The target is an AA1-like domain-containing protein from the leotiomyceta fungi, possibly just one domain of it: MQFTTALMATLMAGTSLATINFGKARYDSGNVDVAIWIDGENACTYVYQGHNNPCDFNGGKFQAQNGFKYTVKDCGNSAFHLENADGSFNSFAHFNPYNNAGSGCANSQGRYHVDQEWSFY

The starting design was a 94-residue minibinder: NEEDENSIEGKKKQEKIKKTLIKLLKAEKKSKDKQYKQAGLLSPEQQKEIDELFEELLGDPNASLKELLEKMEKYHEKRHKIVKEAEAEKRQQQ

Structure prediction before any mutation:
């Protein structure tokens, strides 16, 4: 079951064509992380991209679970988009809300759930 | 939001935003086409469909910023559906 799904996600995640999801990890403590993960992967294992403006955290740069590096750009306006590591355009962000994209999550900081807000495709 | 959208200054701002979005849309199209080709994802028919959608998106150079944003949303929705269909077809052939 999970092996077949993981294989298909890995095949698509092995290219810069992966759909990247974006949202918030909301902890029971009240803390909120900006969360980024590959579509089809477990949102609970999100990549942390700060607490506030994701374009300000690490210059907008992150490494996704597929090993590819990206930069978020133009946060907070209609040009919100993702760049590839070489600076070429990857995708615009698309409003794509889905509550509890990750639920029942826990780590050393506590319990949380992940709400999806945008997808880059 | 405090500026009058119909003022000369408001119309200049909207025109600058529109030009920037068009530039980014063209950059996205170029990048996506290269990626689709490298991945061997799309049939010639699917690529043609996306090309036609893109020409429709930019077909009226006098469209307002609001009109461009609405067409942009439709363009991306339709393109995404084509790409997901292509992914599913490739998965079946494997």
């Amino acid at each position: 079951m999970q092996f077949t799904t993981a294989l298909m996600a890995t095949l698509m995640a092995g290219t810069s064509l992966a759909t990247i999801n974006f949202g918030k990890a909301r902890y029971d403590s009240g803390n909120v992380d900006v969360a980024i993960w590959i579509d089809g992967e477990n949102a609970c294992t999100y990549v942390y991209q700060g607490h506030n403006n994701p374009c300000d955290f690490n210059g907008g740069k992150f490494q996704a679970q597929n090993g590819f590096k990206y930069t978020v750009k133009d946060c907070g306006n209609s040009a919100f988009h993702l760049e590839n590591a070489d600076g070429s355009f990857n995708s615009f962000a698309h409003f794509n809300p889905y509550n509890n994209a990750g639920s029942g999550c826990a780590n050393s900081q506590g319990r949380y759930h992940v709400d999806q807000e945008w997808s880059f495709y | 939001n405090e500026e009058d959208e119909n003022s000369i200054e408001g119309k200049k701002k909207q025109e600058k935003i529109k030009k920037t979005l068009i530039k980014l849309l063209k950059a996205e199209k170029k990048s996506k086409d290269k990626q689709y080709k490298q991945a061997g994802l799309l049939s010639p028919e699917q690529q043609k469909e996306i090309d036609e959608l893109f020409e429709e998106l930019l077909g009226d150079p006098n469209a307002s910023l609001k009109e461009l944003l609405e067409k942009m949303e439709k363009y991306h929705e339709k393109r995404h559906k084509i790409v997901k269909e292509a992914e599913a077809e490739k998965r079946q052939q494997q």

The site centred on a target strand running through Asn90, Ser91, Phe92 and His94, flanked by loops carrying Ser16, Leu17, Ser78, Ala79, Phe89 and Tyr121. The binder met it with helices 1 and 3. All structures and binding outcomes here are computational predictions, not experimental measurements.

## Step 1: Leu21→Val/Glu28→Gln

Predicted binding was far weaker, and the variant could not be placed reliably. Binder Leu21 had packed against target Ala79, while Glu28 lay against target Phe89 and Phe92 and hydrogen-bonded to the Phe92 backbone. Valine's shorter reach or glutamine's missing charge could be responsible.

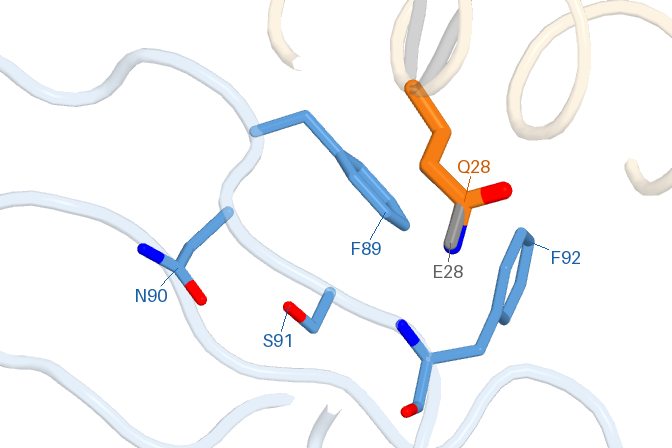
Glu28→Gln overlaid on the earlier pose near target Phe89 and Phe92, with the old side chain gray, the new one orange and target residues blue. Dashes in these pictures mark polar contacts in a single prediction; the discussion ignores those that don't recur across predictions.

## Step 2: Ala27→Val/Lys32→Gln

This pair underperformed badly in silico. In helix 1, Val27 gained packing on target Phe89. Gln32 kept lysine's hydrogen bond to the target's Asn90 backbone but lost its hydrogen bond and packing with Ser91, perhaps because glutamine is shorter and uncharged.

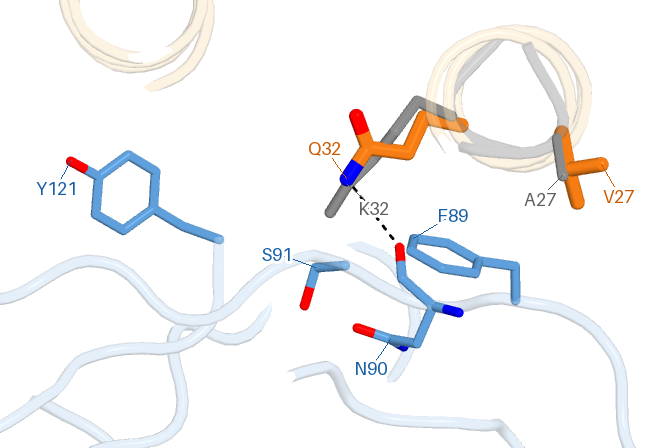
Lys32→Gln and Ala27→Val with target Phe89, Asn90 and Ser91.

## Step 3: Leu69→His/His76→Phe/Arg79→Asn/Lys84→Arg

These helix 3 mutations were predicted to bind worse. Phe76 preserved packing on target Phe92 and His94, and Arg84 gained a salt bridge to target Asp39. However, the short Asn79 lost arginine's hydrogen bond to the target's Tyr121 backbone, and binder Glu28's hydrogen bond and Met72's packing at target Phe92 also disappeared. Those losses probably outweighed the gain.

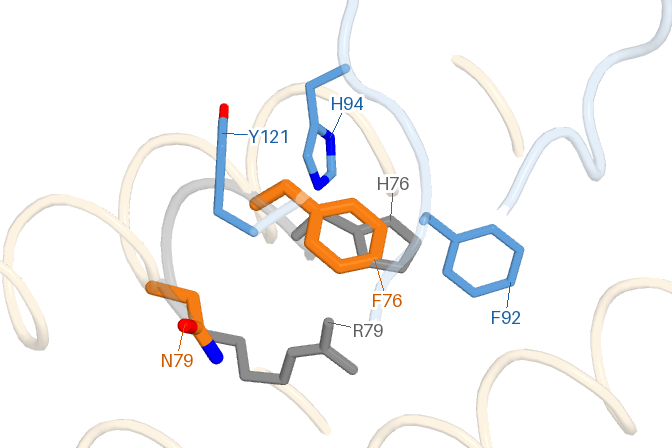
His76→Phe and Arg79→Asn with target Phe92, His94 and Tyr121.

## Step 4: Leu25→Ala/Glu87→Met

Predicted binding was stronger, and this became the working design. Shrinking binder residue 25 gave up most of its contact with target Phe92. In helix 3, Met87 packed against target Leu17, where glutamate had made no lasting contact. A flexible, nonpolar side chain suits a leucine neighbour, though either mutation could have helped.

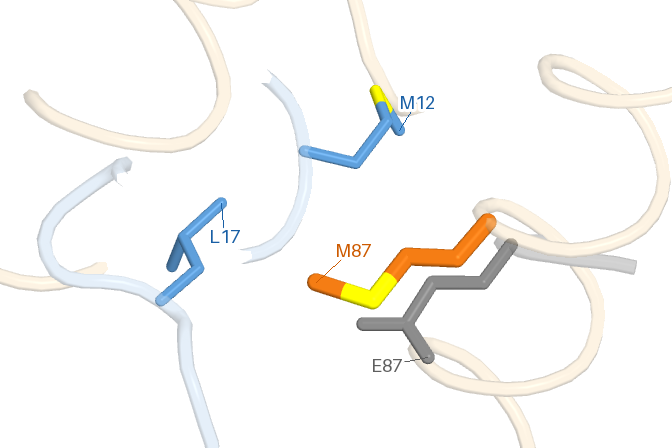
Glu87→Met with target Met12 and Leu17.

## Step 5: Leu24→Gly/Glu77→Phe

The variant outperformed the working design in silico and replaced it. Gly24 only grazed target Phe89 and Phe92, where leucine had packed, and Phe77 made no steady contact. Binder Ala27 now packed on Phe89, while Leu21 lost contact with target Ser78. Removing bulk may have let helix 1 settle differently against the rings.

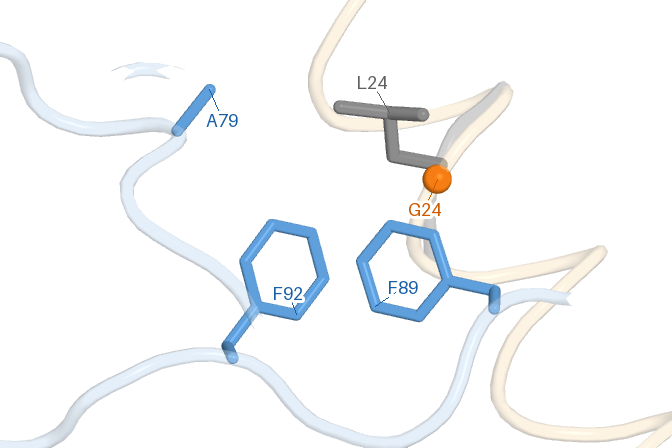
Leu24→Gly with target Ala79, Phe89 and Phe92.

## Step 6: Glu28→Tyr/Gln35→His/Leu41→Ile/Leu69→Ser

Predicted binding fell sharply, leaving no dependable pose. Binder Gln35 had packed on target Leu17, while residues 41 and 69 had made little or no contact. Tyrosine at 28 put a bulky ring in place of the group that hydrogen-bonded to target Phe92, making it a plausible cause.

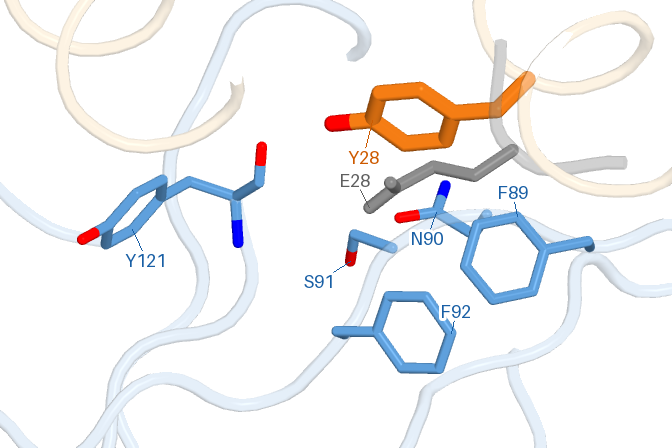
Glu28→Tyr with target Phe89, Ser91 and Phe92.

## Step 7: Thr20→Gly/Ser31→Thr/Tyr36→Val/Met72→Ala

This variant was predicted to bind far worse, with its position uncertain. Binder Tyr36 and Met72 had covered target Leu17 and Phe92, respectively, and their replacements were much smaller. Threonine also added a branch to binder Ser31, which had hydrogen-bonded to the target's Phe89 backbone. Any of these could have mattered.

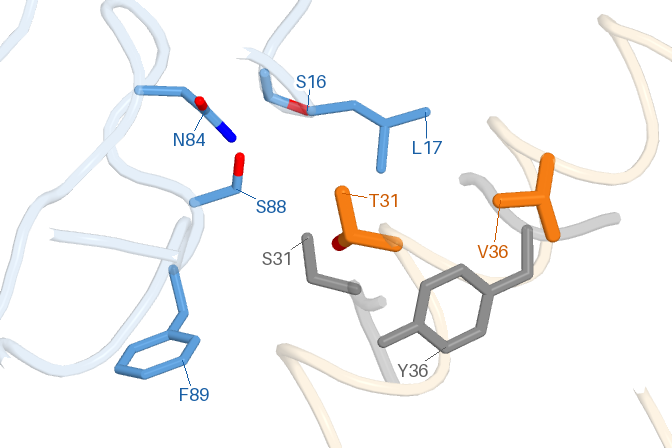
Ser31→Thr and Tyr36→Val with target Leu17, Ser88 and Phe89.

## Step 8: Ile17→Ala/Glu28→Pro/Ser31→Asn/Leu41→Phe

The design did much worse in silico and had no convincing binding mode. Binder residues 17 and 41 had only brushed the target, but Glu28 and Ser31 both hydrogen-bonded to its backbone. Proline cannot supply such a side-chain bond and may also have bent helix 1.

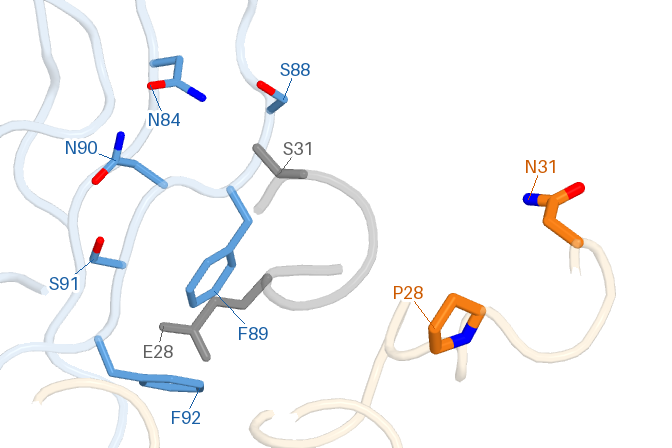
Glu28→Pro and Ser31→Asn overlaid on the earlier pose, with target Phe89 to Phe92.

## Step 9: Glu28→His/Leu41→Gly

Predicted binding was much weaker, with no trustworthy pose. Leu41, in a binder loop, had made only glancing contact with target Leu17, so suspicion falls mainly on position 28. Histidine can hydrogen-bond, but lacks glutamate's negative charge and flexible reach.

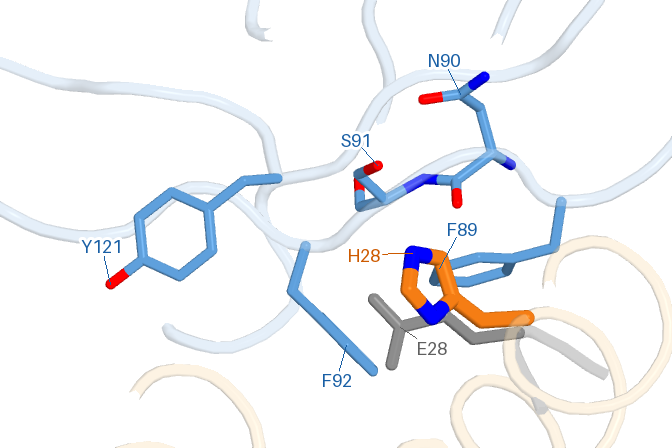
Glu28→His overlaid on the earlier pose, with target Phe89, Ser91 and Phe92.

## Step 10: Ala27→Leu/Phe77→Gln

Predicted binding was essentially unchanged, and the working design stayed. Binder Leu27 packed on target Phe89, as alanine had. Gln77 just brushed target Tyr121, and binder Leu21 regained contact with target Ser78. There seemed to be room for a larger nonpolar group at 27.

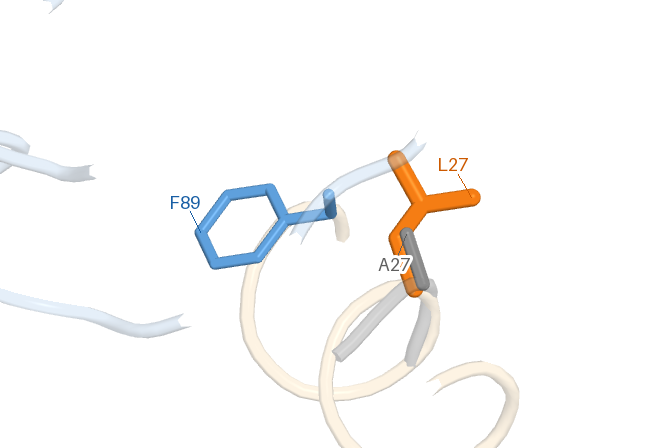
Ala27→Leu beside target Phe89.

## Step 11: Gly24→Val/Met87→Trp

The pair underperformed by a wide margin in silico and could not be positioned with confidence. Binder Gly24 had lightly touched target Phe89 and Phe92, and Met87 by now only grazed target Leu17. Branched valine or bulky tryptophan may have crowded those spots.

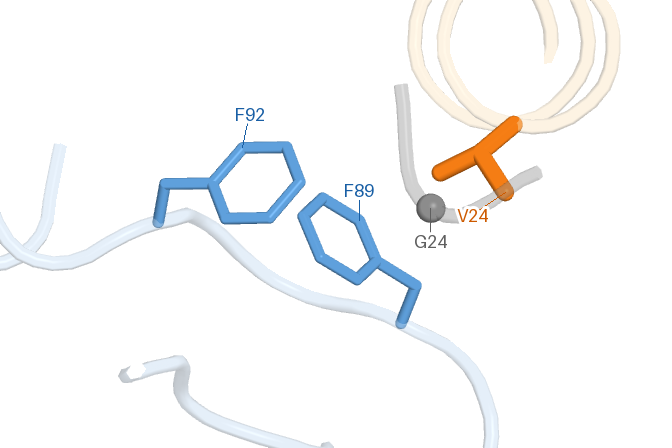
Gly24→Val with target Phe89 and Phe92.

## Step 12: Ala27→Asp/Lys32→Arg

Binding was predicted to be far weaker, and the pose was unreliable. Aspartate put a charge where binder Ala27 had packed on target Phe89, a poor match for a nonpolar ring. Arginine kept Lys32's charge, but its broader tip may not have reproduced the hydrogen bond to target Ser91.

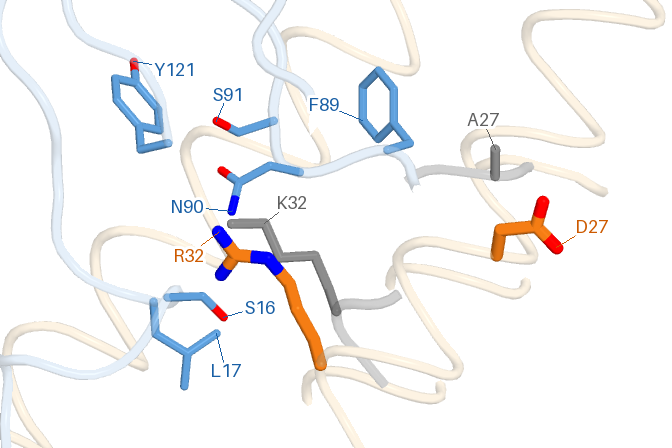
Lys32→Arg and Ala27→Asp with target Phe89, Asn90 and Ser91.

## Step 13: Ile17→Glu/Ala27→Leu/Leu69→Lys/Gln92→Arg

This combination was predicted to bind better and became the working design. Binder Glu17 hydrogen-bonded to target Ser78, which isoleucine had merely grazed, and Leu21 packed there again. Leu27 lay against target Phe89, while binder Lys69 and Arg92 made little or no contact. Since Leu27 had appeared in step 10 without a net gain, the new hydrogen bond is a reasonable, though unproven, explanation.

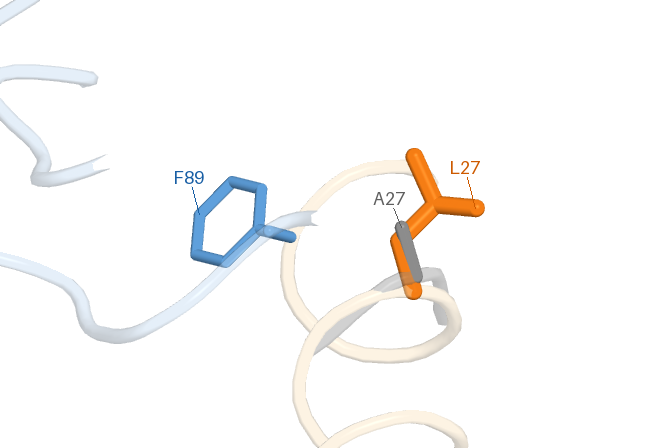
Ala27→Leu with target Phe89.

## Step 14: Asp4→Glu/Gly24→Leu/Lys69→Leu/His80→Phe

Predicted binding was weaker. Binder Leu24 packed on target Phe89 and Phe92 again, Leu69 on Ser78 and Met87 on Leu17, while Phe80 kept histidine's contact with Tyr121. But binder Leu21 lost its packing on target Phe92, and Leu27 came off Phe89. Bulk at 24 may have displaced these neighbours.

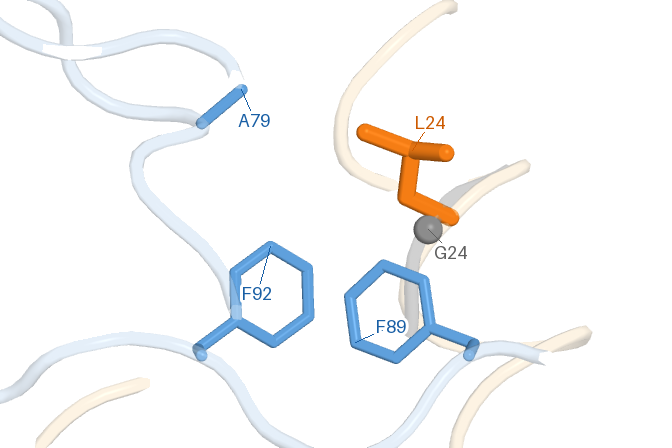
Gly24→Leu with target Ala79, Phe89 and Phe92.

## Step 15: Gly24→Gln/Ser31→Gln/Gln35→Phe/Arg79→Lys

The variant fared far worse in silico, without a credible pose. It enlarged binder Gly24 and Ser31, both beside target Phe89, and put a ring where Gln35 had packed on target Ser16 and Leu17. It also altered the arginine bonded to the target's Tyr121 backbone. Crowding along helix 1 is one possible reason.

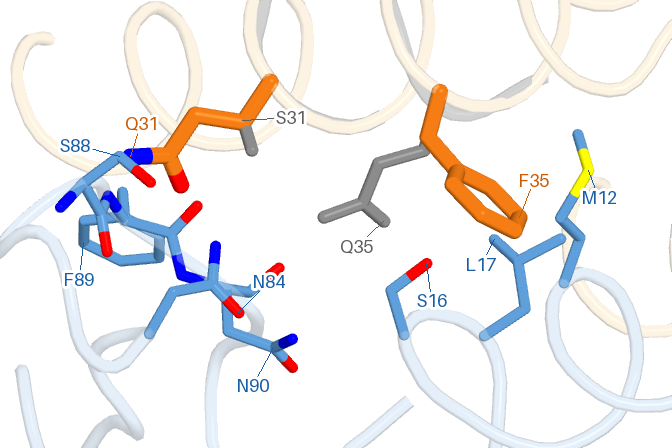
Gln35→Phe and Ser31→Gln overlaid on the earlier pose, with target Ser16, Leu17 and Phe89.

## Step 16: Leu27→Glu/Glu28→Lys/Arg79→Trp/Met87→Ser

Predicted binding dropped steeply, and no clear pose emerged. Binder Glu27 replaced nonpolar packing on target Phe89 with a charge. Lys28 reversed the charge of the residue bonded to the target's Phe92 backbone, and Trp79 removed the arginine that reached target Tyr121. Each looks chemically unfavourable.

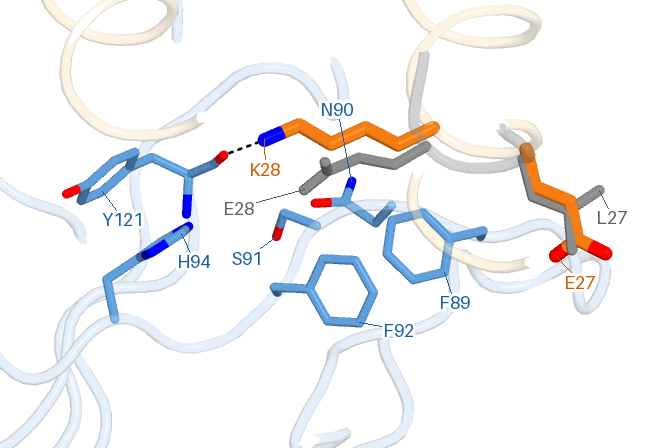
Glu28→Lys and Leu27→Glu with target Phe89, Ser91 and Phe92.

## Step 17: Glu17→Lys/Leu21→Phe/Glu28→Met/Leu41→Phe

This set was predicted to bind much worse, with its placement in doubt. It changed the binder glutamate bonded to target Ser78 and enlarged Leu21, which had nestled among target Ser78, Ala79 and Phe92. Methionine at 28 could plausibly pack like glutamate, but would be a poor substitute in its hydrogen bond.

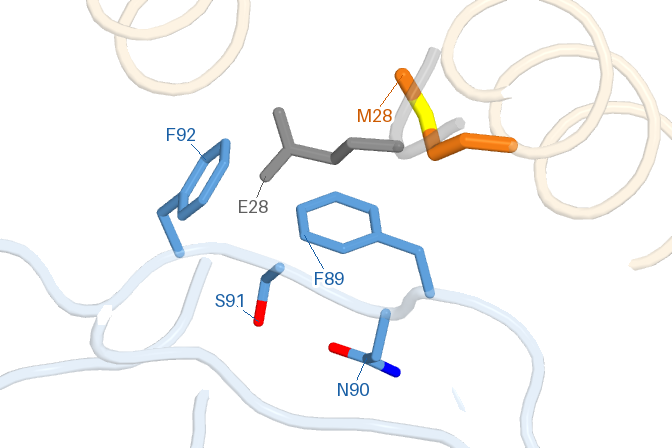
Glu28→Met with target Phe89, Ser91 and Phe92.

## What this target wants

The best design came from step 13 and carried the mutations of steps 4, 5 and 13: NEEDENSIEGKKKQEKEKKTLIKGAKLEKKSKDKQYKQAGLLSPEQQKEIDELFEELLGDPNASLKELKEKMEKYHFKRHKIVKEAMAEKRRQQ

It far outperformed the starting design in silico, and its interface was predicted with confidence.

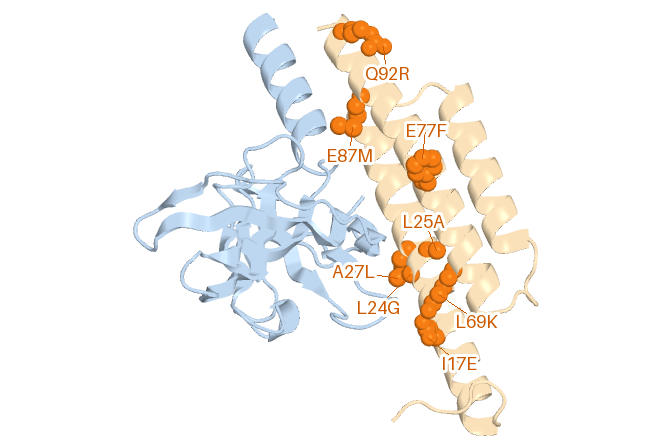
The final complex, with the target pale blue, the binder pale orange and side chains that differ from the start as orange spheres.

The predictions favor a binder that hydrogen-bonds along the target's Phe89 to Phe92 stretch, using Glu28, Ser31 and Lys32 in helix 1. Every variant that changed one of these did far worse. Position 28 has the most evidence, with six different replacements, although none was tried alone. At the edges, binder Glu17 and Arg79 supplied hydrogen bonds to target Ser78 and the Tyr121 backbone.

Around these bonds, the favored packing came from binder Leu21, Met72 and His76 on target Phe92, Leu27 on Phe89, Gln35 and Tyr36 on Leu17, and His80 on Tyr121. Position 27 accommodated alanine or leucine, and the best design left room nearby with Gly24 and Ala25.

The predictions argue against bulk at binder position 24, negative charge at 27, and trading the established hydrogen bonds for extra packing elsewhere.